User: The target is an HPt domain-containing protein from Anaerostipes.

Target sequence: MNLEDFYRGRGEDYPVIIGRFMGNENLLKKFVKNFPDDPTYGRLCEAMEAKDWPQVEMSAHTLKGVAANLSFSKLFQASADLVSVIREQETEKADGLFSEVQKAYKEVVQGISGLD

Starting binder sequence: SEEEIEEAFAFMRMLMGQVGDPDEEEYKILAYLFRVYREGRRRRREVAERLLRILARLEARVARFAERNPEFRRRALARIREIRELLRWLRERS

Structure prediction before any mutation:
């Protein structure tokens, strides 16, 4: 699967995304293929297990930023929602939103595994 | 090289999102600087100077944001140093 088909299959606007990477498909592919190796998701998982809300906010915010730039739209929205409930001190909602982050993250990683 | 400059632009954009809450204006400035860089050699000194100022602000954000994440902080600062040297090289050749 090439990079354009990867994004189009996810319902993303490839011209906008590749524009952020200066039209350089190899550069964009490099960032996309490195995403599963980013330790931020693992840190988020550990922070949720420990109920370390400051670390949850920081890790979810970092994940949100990466997802926005790489146009992982579902992961972006789920991460942003998690950040919001932590900032509003509505931590009883965190488990449900974290489940959405996990689902979106796993979808992204699975899709990347099929990328050439 | 051109590839190294493009990698620097992409890294700076990614880092802006990772350690801050950039607004549309901040992203537009970075995108504008890349367009000026790509259009020719005449203004590359100006581009390098402005990118160095943006990089300095990113460095400060990394220091504050990543206080609780020393591995991320260390890796980001190391890459920032590499990009600073690249941008200084670009400035002097322009």
């Amino acid at each position: 699967m090439n990079l354009e088909d990867f994004y189009r299959g996810r319902g993303e606007d490839y011209p906008v995304i590749i524009g952020r990477f200066m039209g350089n498909e190899n550069l964009l592919k490099k960032f996309v293929k490195n995403f599963p190796d980013d330790p931020t998701y693992g840190r988020l998982c550990e922070a949720m297990e420990a109920k370390d809300w400051p670390q949850v906010e920081m890790s979810a915010h970092t994940l949100k930023g990466v997802a926005a730039n790489l146009s992982f739209s579902k992961l972006f929205q789920a991460s942003a929602d998690l950040v919001s409930v932590i900032r509003e001190q509505e931590t009883e909602k965190a488990d449900g939103l974290f489940s959405e982050v996990q689902k979106a993250y796993k979808e992204v990683v699975q899709g990347i595994s099929g990328l050439d | 090289s051109e590839e190294e400059i493009e990698e620097a632009f992409a890294f700076m954009r990614m880092l802006m999102g990772q350690v801050g809450d950039p607004d549309e204006e901040e992203y537009k400035i970075l995108a504008y600087l890349f367009r000026v860089y790509r259009e020719g050699r005449r203004r590359r000194r100006e581009v390098a100077e402005r990118l160095l100022r943006i990089l300095a602000r990113l460095e400060a954000r990394v220091a504050r944001f990543a206080e609780r994440n020393p591995e991320f902080r260390r890796r980001a600062l190391a890459r920032i140093r590499e990009i600073r040297e690249l941008l200084r090289w670009l400035r002097e050749r322009s």

Advisor: All structures and binding effects here are computed estimates, not measurements.

User: The first trial makes A10→R, R13→M, M14→E and F65→E in the starting binder, our baseline. In which direction does that push predicted binding?

Advisor: Sharply downward, with no reliable bound arrangement. In the baseline's first helix, A10 rests against target F21, L27 and F31, R13 hydrogen-bonds to target N69, and M14 lies against target F31, V66, N69 and L70. Binder F65, in the third helix, covers target M58 and H61. Charges at these largely nonpolar sites are probably costly, though no single substitution can be blamed.

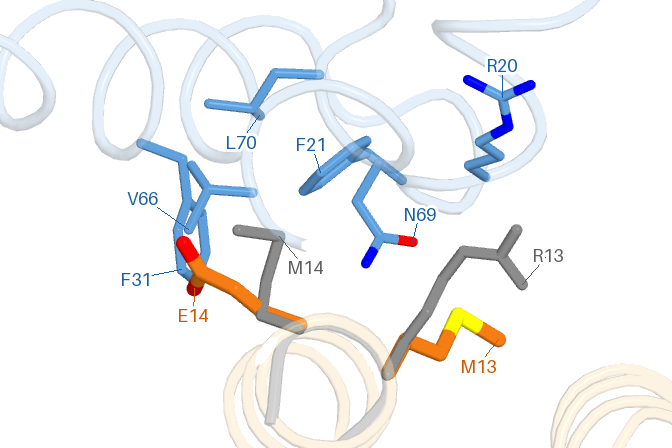
M14→E and R13→M overlaid on the baseline pose near target R20, F31, V66 and N69, with old side chains gray, new ones orange and target residues blue. In every panel, a dashed line is a polar contact in that particular model; only those that persist from model to model count as bonds in the text.

User: Claim: the variant with E6→Q, F9→Y, A10→V and F11→L is a better predicted binder than the baseline. Agree or disagree?

Advisor: Disagree; it's about equal, so the baseline stays. Q6 keeps the hydrogen bond to target N24, Y9 still meets target M22, and V10 fills alanine's site. L11 sits more firmly on target F31, but binder M14 loses target L70, Q18 its backbone bond to target T62, and R68 its contact with target M58. Gains and losses may cancel.

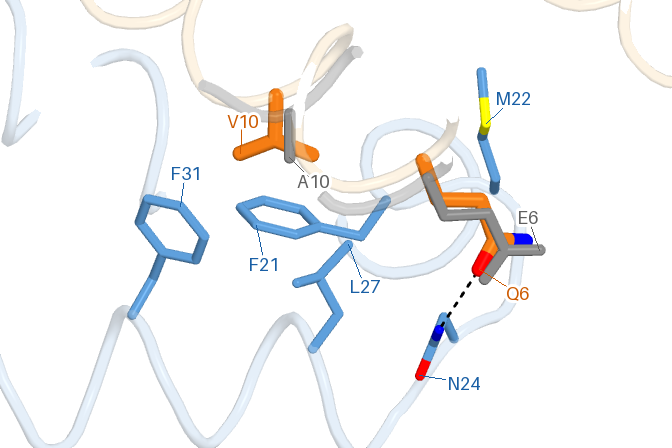
A10→V and E6→Q beside target F21, M22, N24, L27 and F31.

User: Characterise the predicted binding outcome of Q18→D with D21→N.

Advisor: Severely impaired binding, without a dependable pose. Binder Q18 lies across target T62 and V66, and D21, in the following loop, forms a salt bridge with target K64. Aspartate has less reach than glutamine, and asparagine lacks the charge for that bridge. Either could matter.

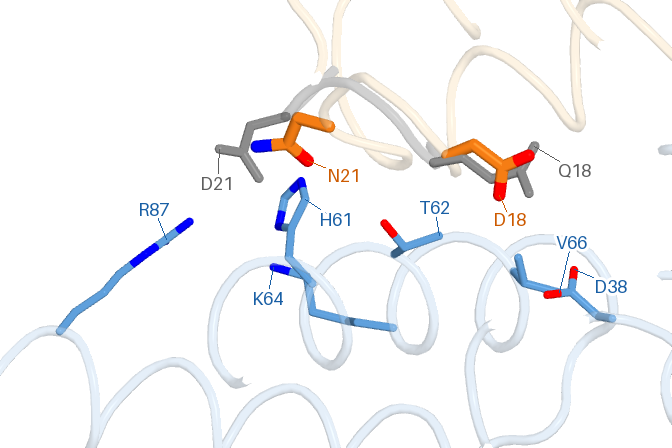
Q18→D and D21→N near target H61, T62, K64 and V66.

User: Which way do E6→D, F9→L, R13→E and M14→G move predicted binding?

Advisor: Far downward; no convincing complex emerges. Binder E6 and F9 normally touch target M22, and both get smaller, while the charge reverses at position 13, beside target R20 and N69. Glycine removes M14's hydrophobic side chain and tends to destabilise helices, making it a plausible but unisolated cause.

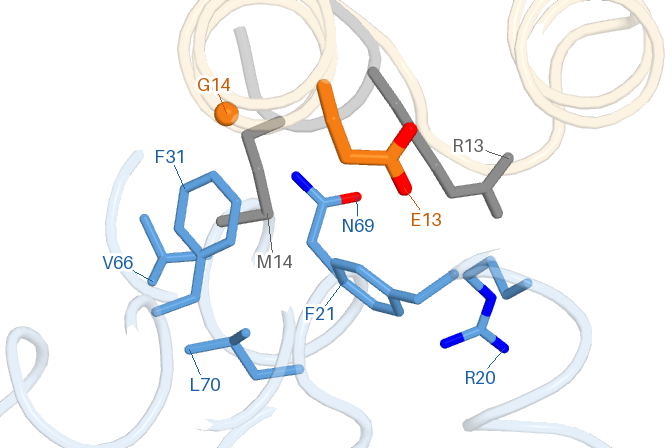
M14→G and R13→E near target R20, F31, V66, N69 and L70.

User: Claim: Y27→N gives a better predicted binder. Agree or disagree?

Advisor: Disagree; it is predicted to bind much worse. Binder Y27, in the second helix, only grazes target N69, and asparagine makes no lasting contact. Binder F9 also loses target M22, and R13 no longer lies against target R20. The ring may help position the first helix from within the binder.

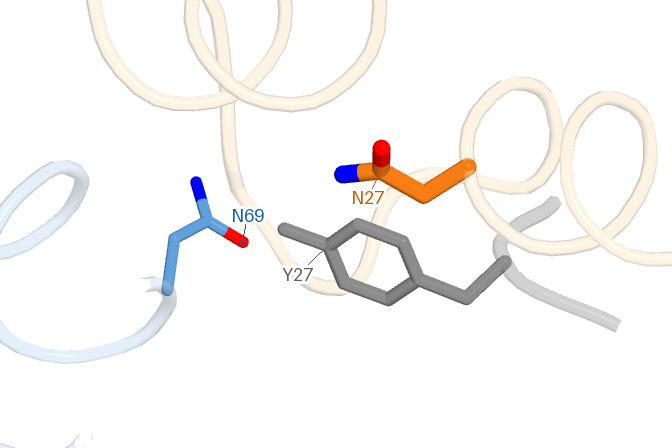
Y27→N beside target N69.

User: What is the expected binding outcome of N69→K in the binder?

Advisor: Greatly impaired binding, with no trustworthy placement on the target. This loop asparagine nestles against target R43 and M58. Lysine is longer and brings a positive charge toward that arginine, so crowding or repulsion is a reasonable inference.

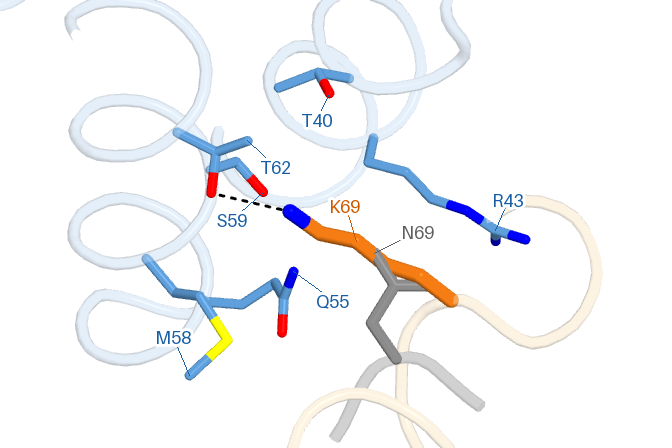
Binder N69→K near target R43, Q55 and M58.

User: In which direction do Q18→E and F72→Y push predicted binding?

Advisor: Upward, and both enter the baseline. Binder E18 keeps glutamine's contacts with target T62 and V66, including the backbone hydrogen bond to T62, as suits its nearly identical shape. In the fourth helix, F72 brushes target R43, whereas Y72 brushes target T62. Binder R68 slips off target M58. These contacts don't explain the gain or show which substitution supplies it.

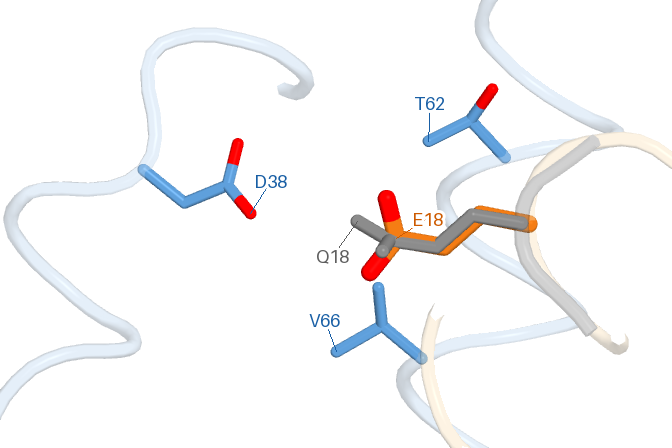
Q18→E beside target D38, T62 and V66.

User: Claim: E6→I improves on this baseline's predicted binding. Agree or disagree?

Advisor: Disagree; it's about level, and the baseline keeps E6. Isoleucine still touches target M22 but cannot hydrogen-bond to target N24. Binder M14 gains target F21, while E7 loses target L27. The bond to N24 appears dispensable.

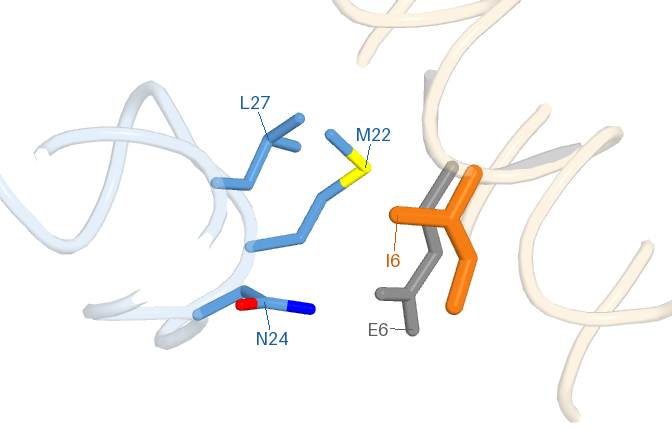
E6→I beside target M22, N24 and L27.

User: Characterise the modelled outcome of F9→L, F65→E, R68→E and R75→K.

Advisor: Badly impaired binding, with no settled pose. In the baseline, F9 meets target M22, F65 covers target M58 and H61, R68 has a backbone hydrogen bond with target Q55, and R75 skims target P39. Swapping F65's ring for a carboxylate looks unfavorable, but as in the first trial, other substitutions accompany it.

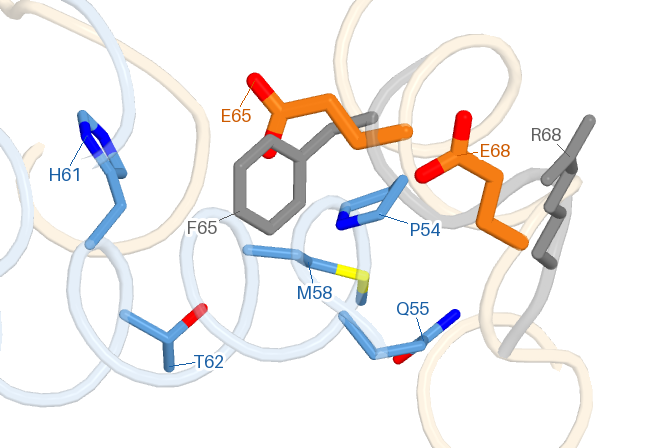
F65→E and R68→E overlaid on the baseline pose near target Q55, M58 and H61.

User: Where does E18→Y send predicted binding?

Advisor: Steeply downward. Tyrosine retains target T62 and V66, reaches target D38 and hydrogen-bonds to target T40, but the backbone bond to T62 disappears. Binder R13 loses some of its hold on target N69, and M14 leaves target V66 while gaining target F21 and a backbone bond to N69. The bulky ring seems to shift the helix, and new contacts need not mean a better fit.

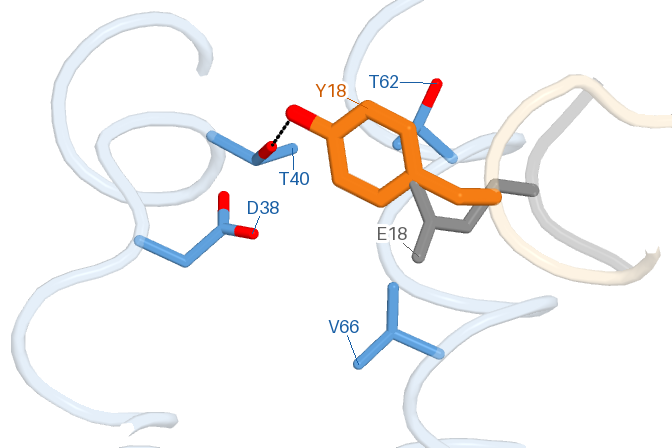
E18→Y among target D38, T40, T62 and V66.

User: Claim: A10→R alone makes a better predicted binder. Agree or disagree?

Advisor: Disagree; predicted binding is far worse, and no credible pose remains. Alanine tucks against target F21, L27 and F31. Valine fits there in the second trial, so the site probably accepts a small nonpolar group but not a long, charged one. This substitution could by itself account for the first trial's result.

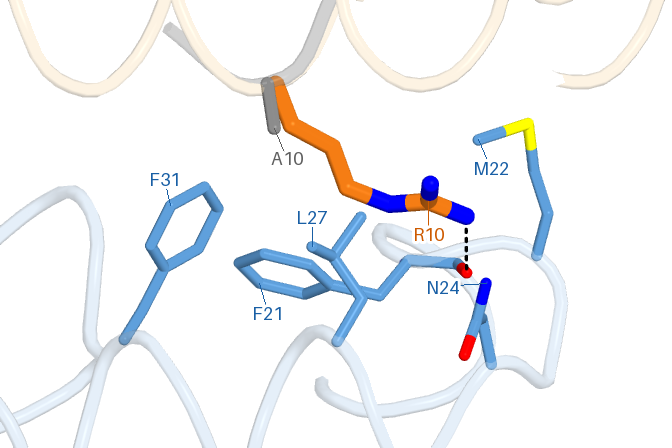
A10→R among target F21, L27 and F31.

User: What binding outcome is expected from E7→K with V19→T?

Advisor: Heavily impaired binding, with the binder's position uncertain. Binder E7 forms a salt bridge with target K30, so lysine would replace attraction with repulsion. That is the readier explanation, since V19 hardly reaches target H61, but threonine could also disturb the binder's own packing.

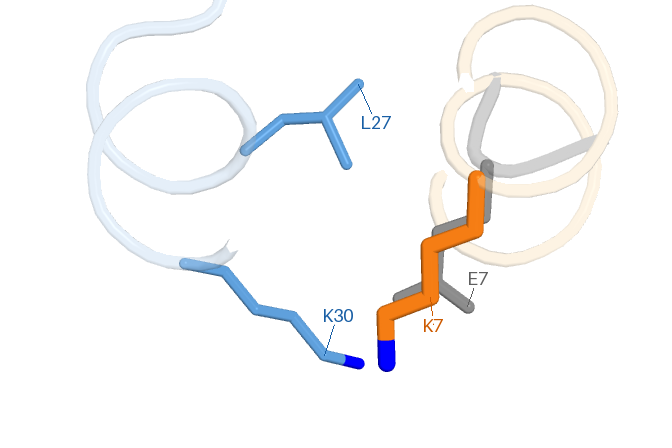
E7→K overlaid on the baseline pose beside target L27 and K30.

User: In which direction do E6→Q and R38→A push predicted binding?

Advisor: Strongly downward, leaving no well-defined complex. Binder E6 contacts target M22 and N24, yet glutamine is tolerated there in the second trial. Suspicion therefore falls on R38→A, in the second helix. That arginine only glances off target M22, so its contacts don't explain so large a loss.

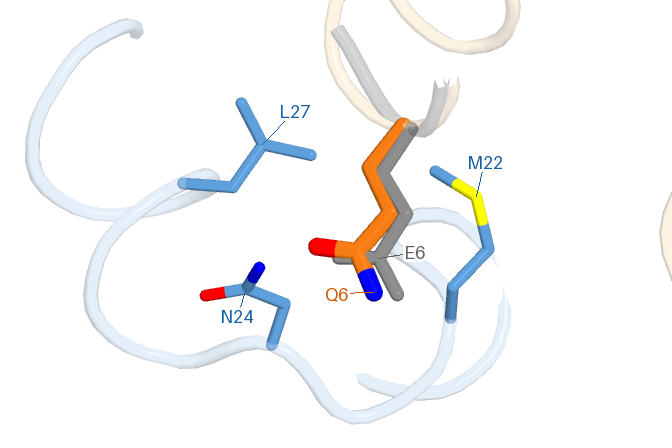
E6→Q overlaid on the baseline pose near target M22, N24 and L27.

User: Claim: R13→Y with F34→L beats the baseline in predicted binding. Agree or disagree?

Advisor: Disagree; it falls far short. Y13 keeps a backbone bond to target N69 but loses arginine's side-chain bond to it and the contact with target R20. L34, like phenylalanine, touches target M22. New backbone-mediated bonds, from binder M14 to target N69 and binder R38 to target M22, don't compensate. R13 may be useful despite the like charge nearby, though L34 could share the blame.

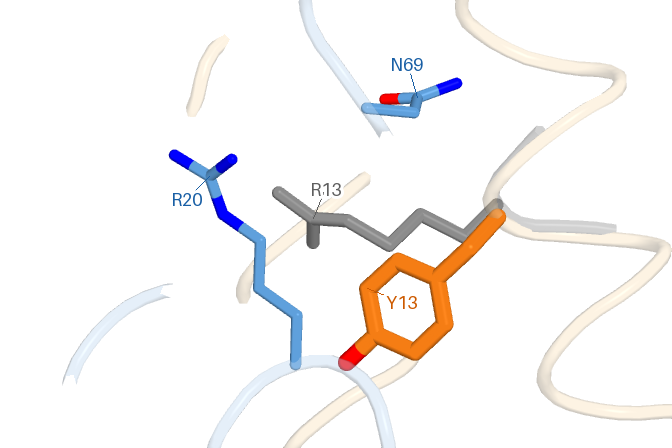
R13→Y beside target R20 and N69.

User: Characterise the predicted binding outcome of F11→W.

Advisor: Improved binding, and W11 joins the baseline. Phenylalanine scarcely reaches target F31, whereas tryptophan settles against it. Binder R75 also closes onto target P39, while E18 approaches the like charge of target D38. Leucine reaches F31 too, without a net gain in its mixed trial, so tryptophan's broader aromatic surface may be what helps.

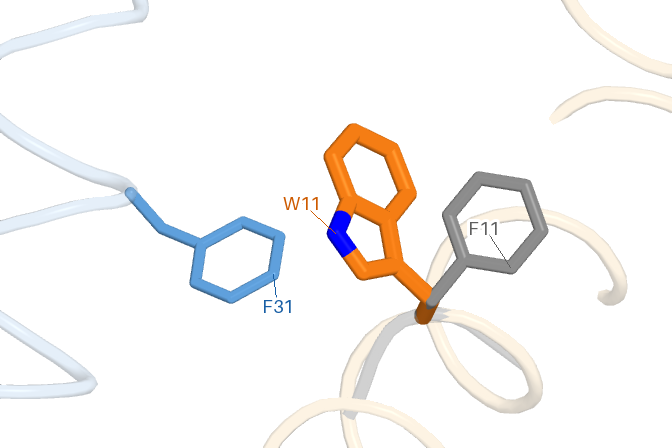
F11→W beside target F31.

User: Which way do R13→Q and R68→K move predicted binding?

Advisor: Far downward. Q13 bonds to the backbone of target R20 and keeps a backbone bond to target N69, but loses arginine's packing against both and its side-chain bond to N69. K68 gives up the backbone bond with target Q55, and binder E18's backbone bond moves from target T62 to H61. Removing the like charge beside R20 again brings no net benefit, though either substitution could cause the drop.

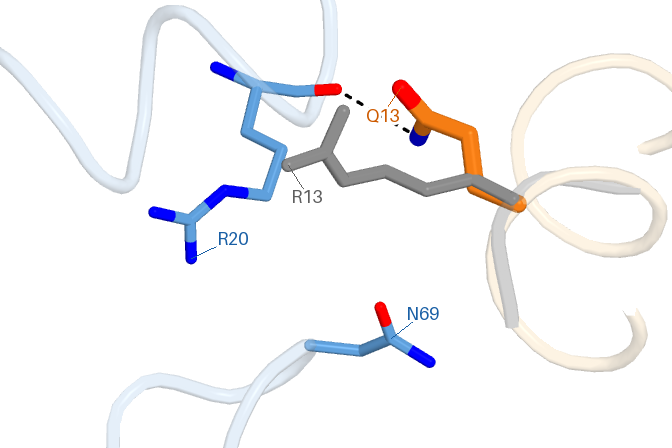
R13→Q beside target R20 and N69.

User: Claim: the binder with E6→A, M12→I, G17→A and N69→S is predicted to bind better than the baseline. Agree or disagree?

Advisor: Agree, and all four are carried forward. A17 rests on target G65, where the missing side chain leaves room for a methyl group; alanine also favors helices. S69 stays on target M58 and trades contact with target R43 for a hydrogen bond to target Q55. A6 gives up the bond to target N24, and position 12 makes no persistent target contact either way. Binder E18 and D21 gain bonds to target H61, while E18 loses its bond to target T62 and R13 loosens on target N69. A17 and S69 are plausible contributors, but neither is tested alone.

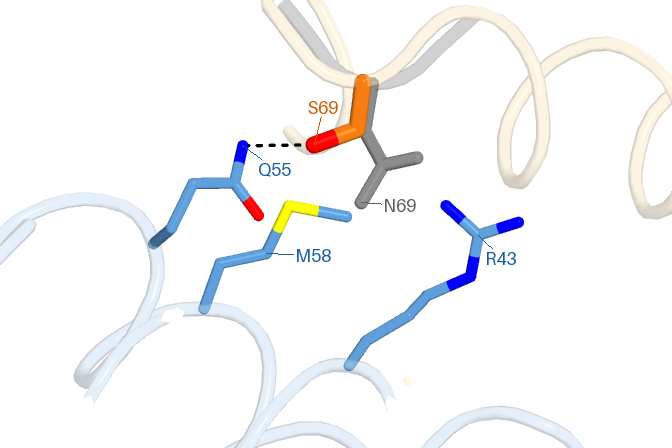
Binder N69→S near target R43, Q55 and M58.

User: What is the modelled outcome of A10→E, W11→F, F34→L and E39→R?

Advisor: Greatly impaired binding, with no reliable docking. E10 would push a charge against target F21 and F31, recalling A10→R. F11 undoes the favorable tryptophan, and L34 shrinks the side chain on target M22, while binder E39 has no regular target contact to lose. Several explanations fit, and the trial can't separate them.

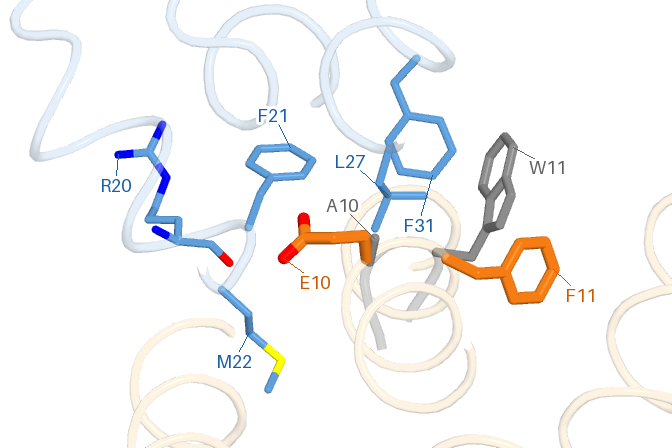
A10→E and W11→F near target F21, L27 and F31.

User: In which direction does F34→W push predicted binding?

Advisor: Nowhere; it stays about put, so the baseline keeps F34. Tryptophan lies against target M22 as phenylalanine does. Binder R13 regains packing and a backbone bond with target N69, and E18 its backbone bond to target T62, without a clear benefit. The site seems to accept a larger ring without rewarding it.

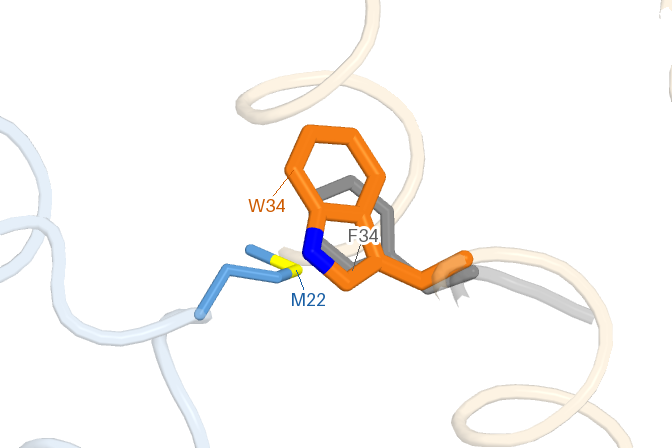
F34→W beside target M22.

User: Which design is best overall?

Advisor: The one carrying E6→A, F11→W, M12→I, G17→A, Q18→E, N69→S and F72→Y. It is predicted to bind far better than the starting binder, with a confidently modelled interface.

Final sequence: SEEEIAEAFAWIRMLMAEVGDPDEEEYKILAYLFRVYREGRRRRREVAERLLRILARLEARVARFAERSPEYRRRALARIREIRELLRWLRERS

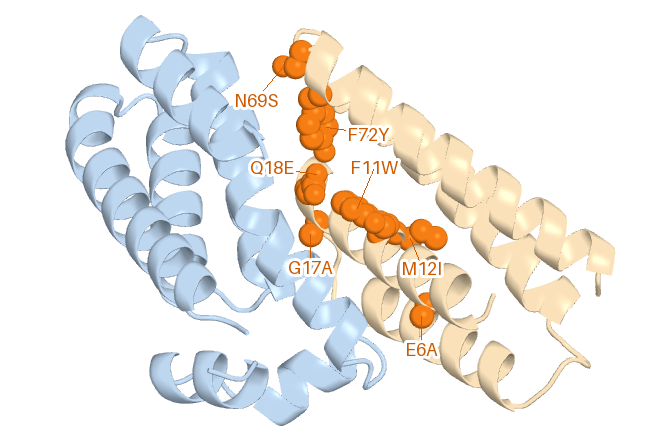
The final complex, with the target pale blue, the binder pale orange and side chains that differ from the start as orange spheres.

User: What does this target want from a binder?

Advisor: The predictions favor a first helix fitted closely to the target's nonpolar patch around F21, F31, V66 and L70. That means a small nonpolar residue at binder position 10, tryptophan at 11 and a hydrophobic side chain such as methionine at 14. Alanine suits 17, opposite target G65, and glutamate or glutamine suits 18, over target T62 and V66. Aromatics at binder 9 and 34 cover target M22, while F65 and Y72 cover target M58.

Around these, the favored design has binder E7 paired with target K30, D21 with target K64 and E71 with target R43. Binder R13 bonds to target N69, and a small polar serine at binder 69 bonds to target Q55. Binder position 6 is comparatively forgiving.

The clearest things to avoid, each predicted to be very costly alone, are arginine at binder 10, tyrosine at 18, asparagine in place of Y27 and lysine at 69. Evidence from combined substitutions also argues, less directly, against replacing R13 or R38, reversing E7's charge, or putting glutamate in place of M14 or F65.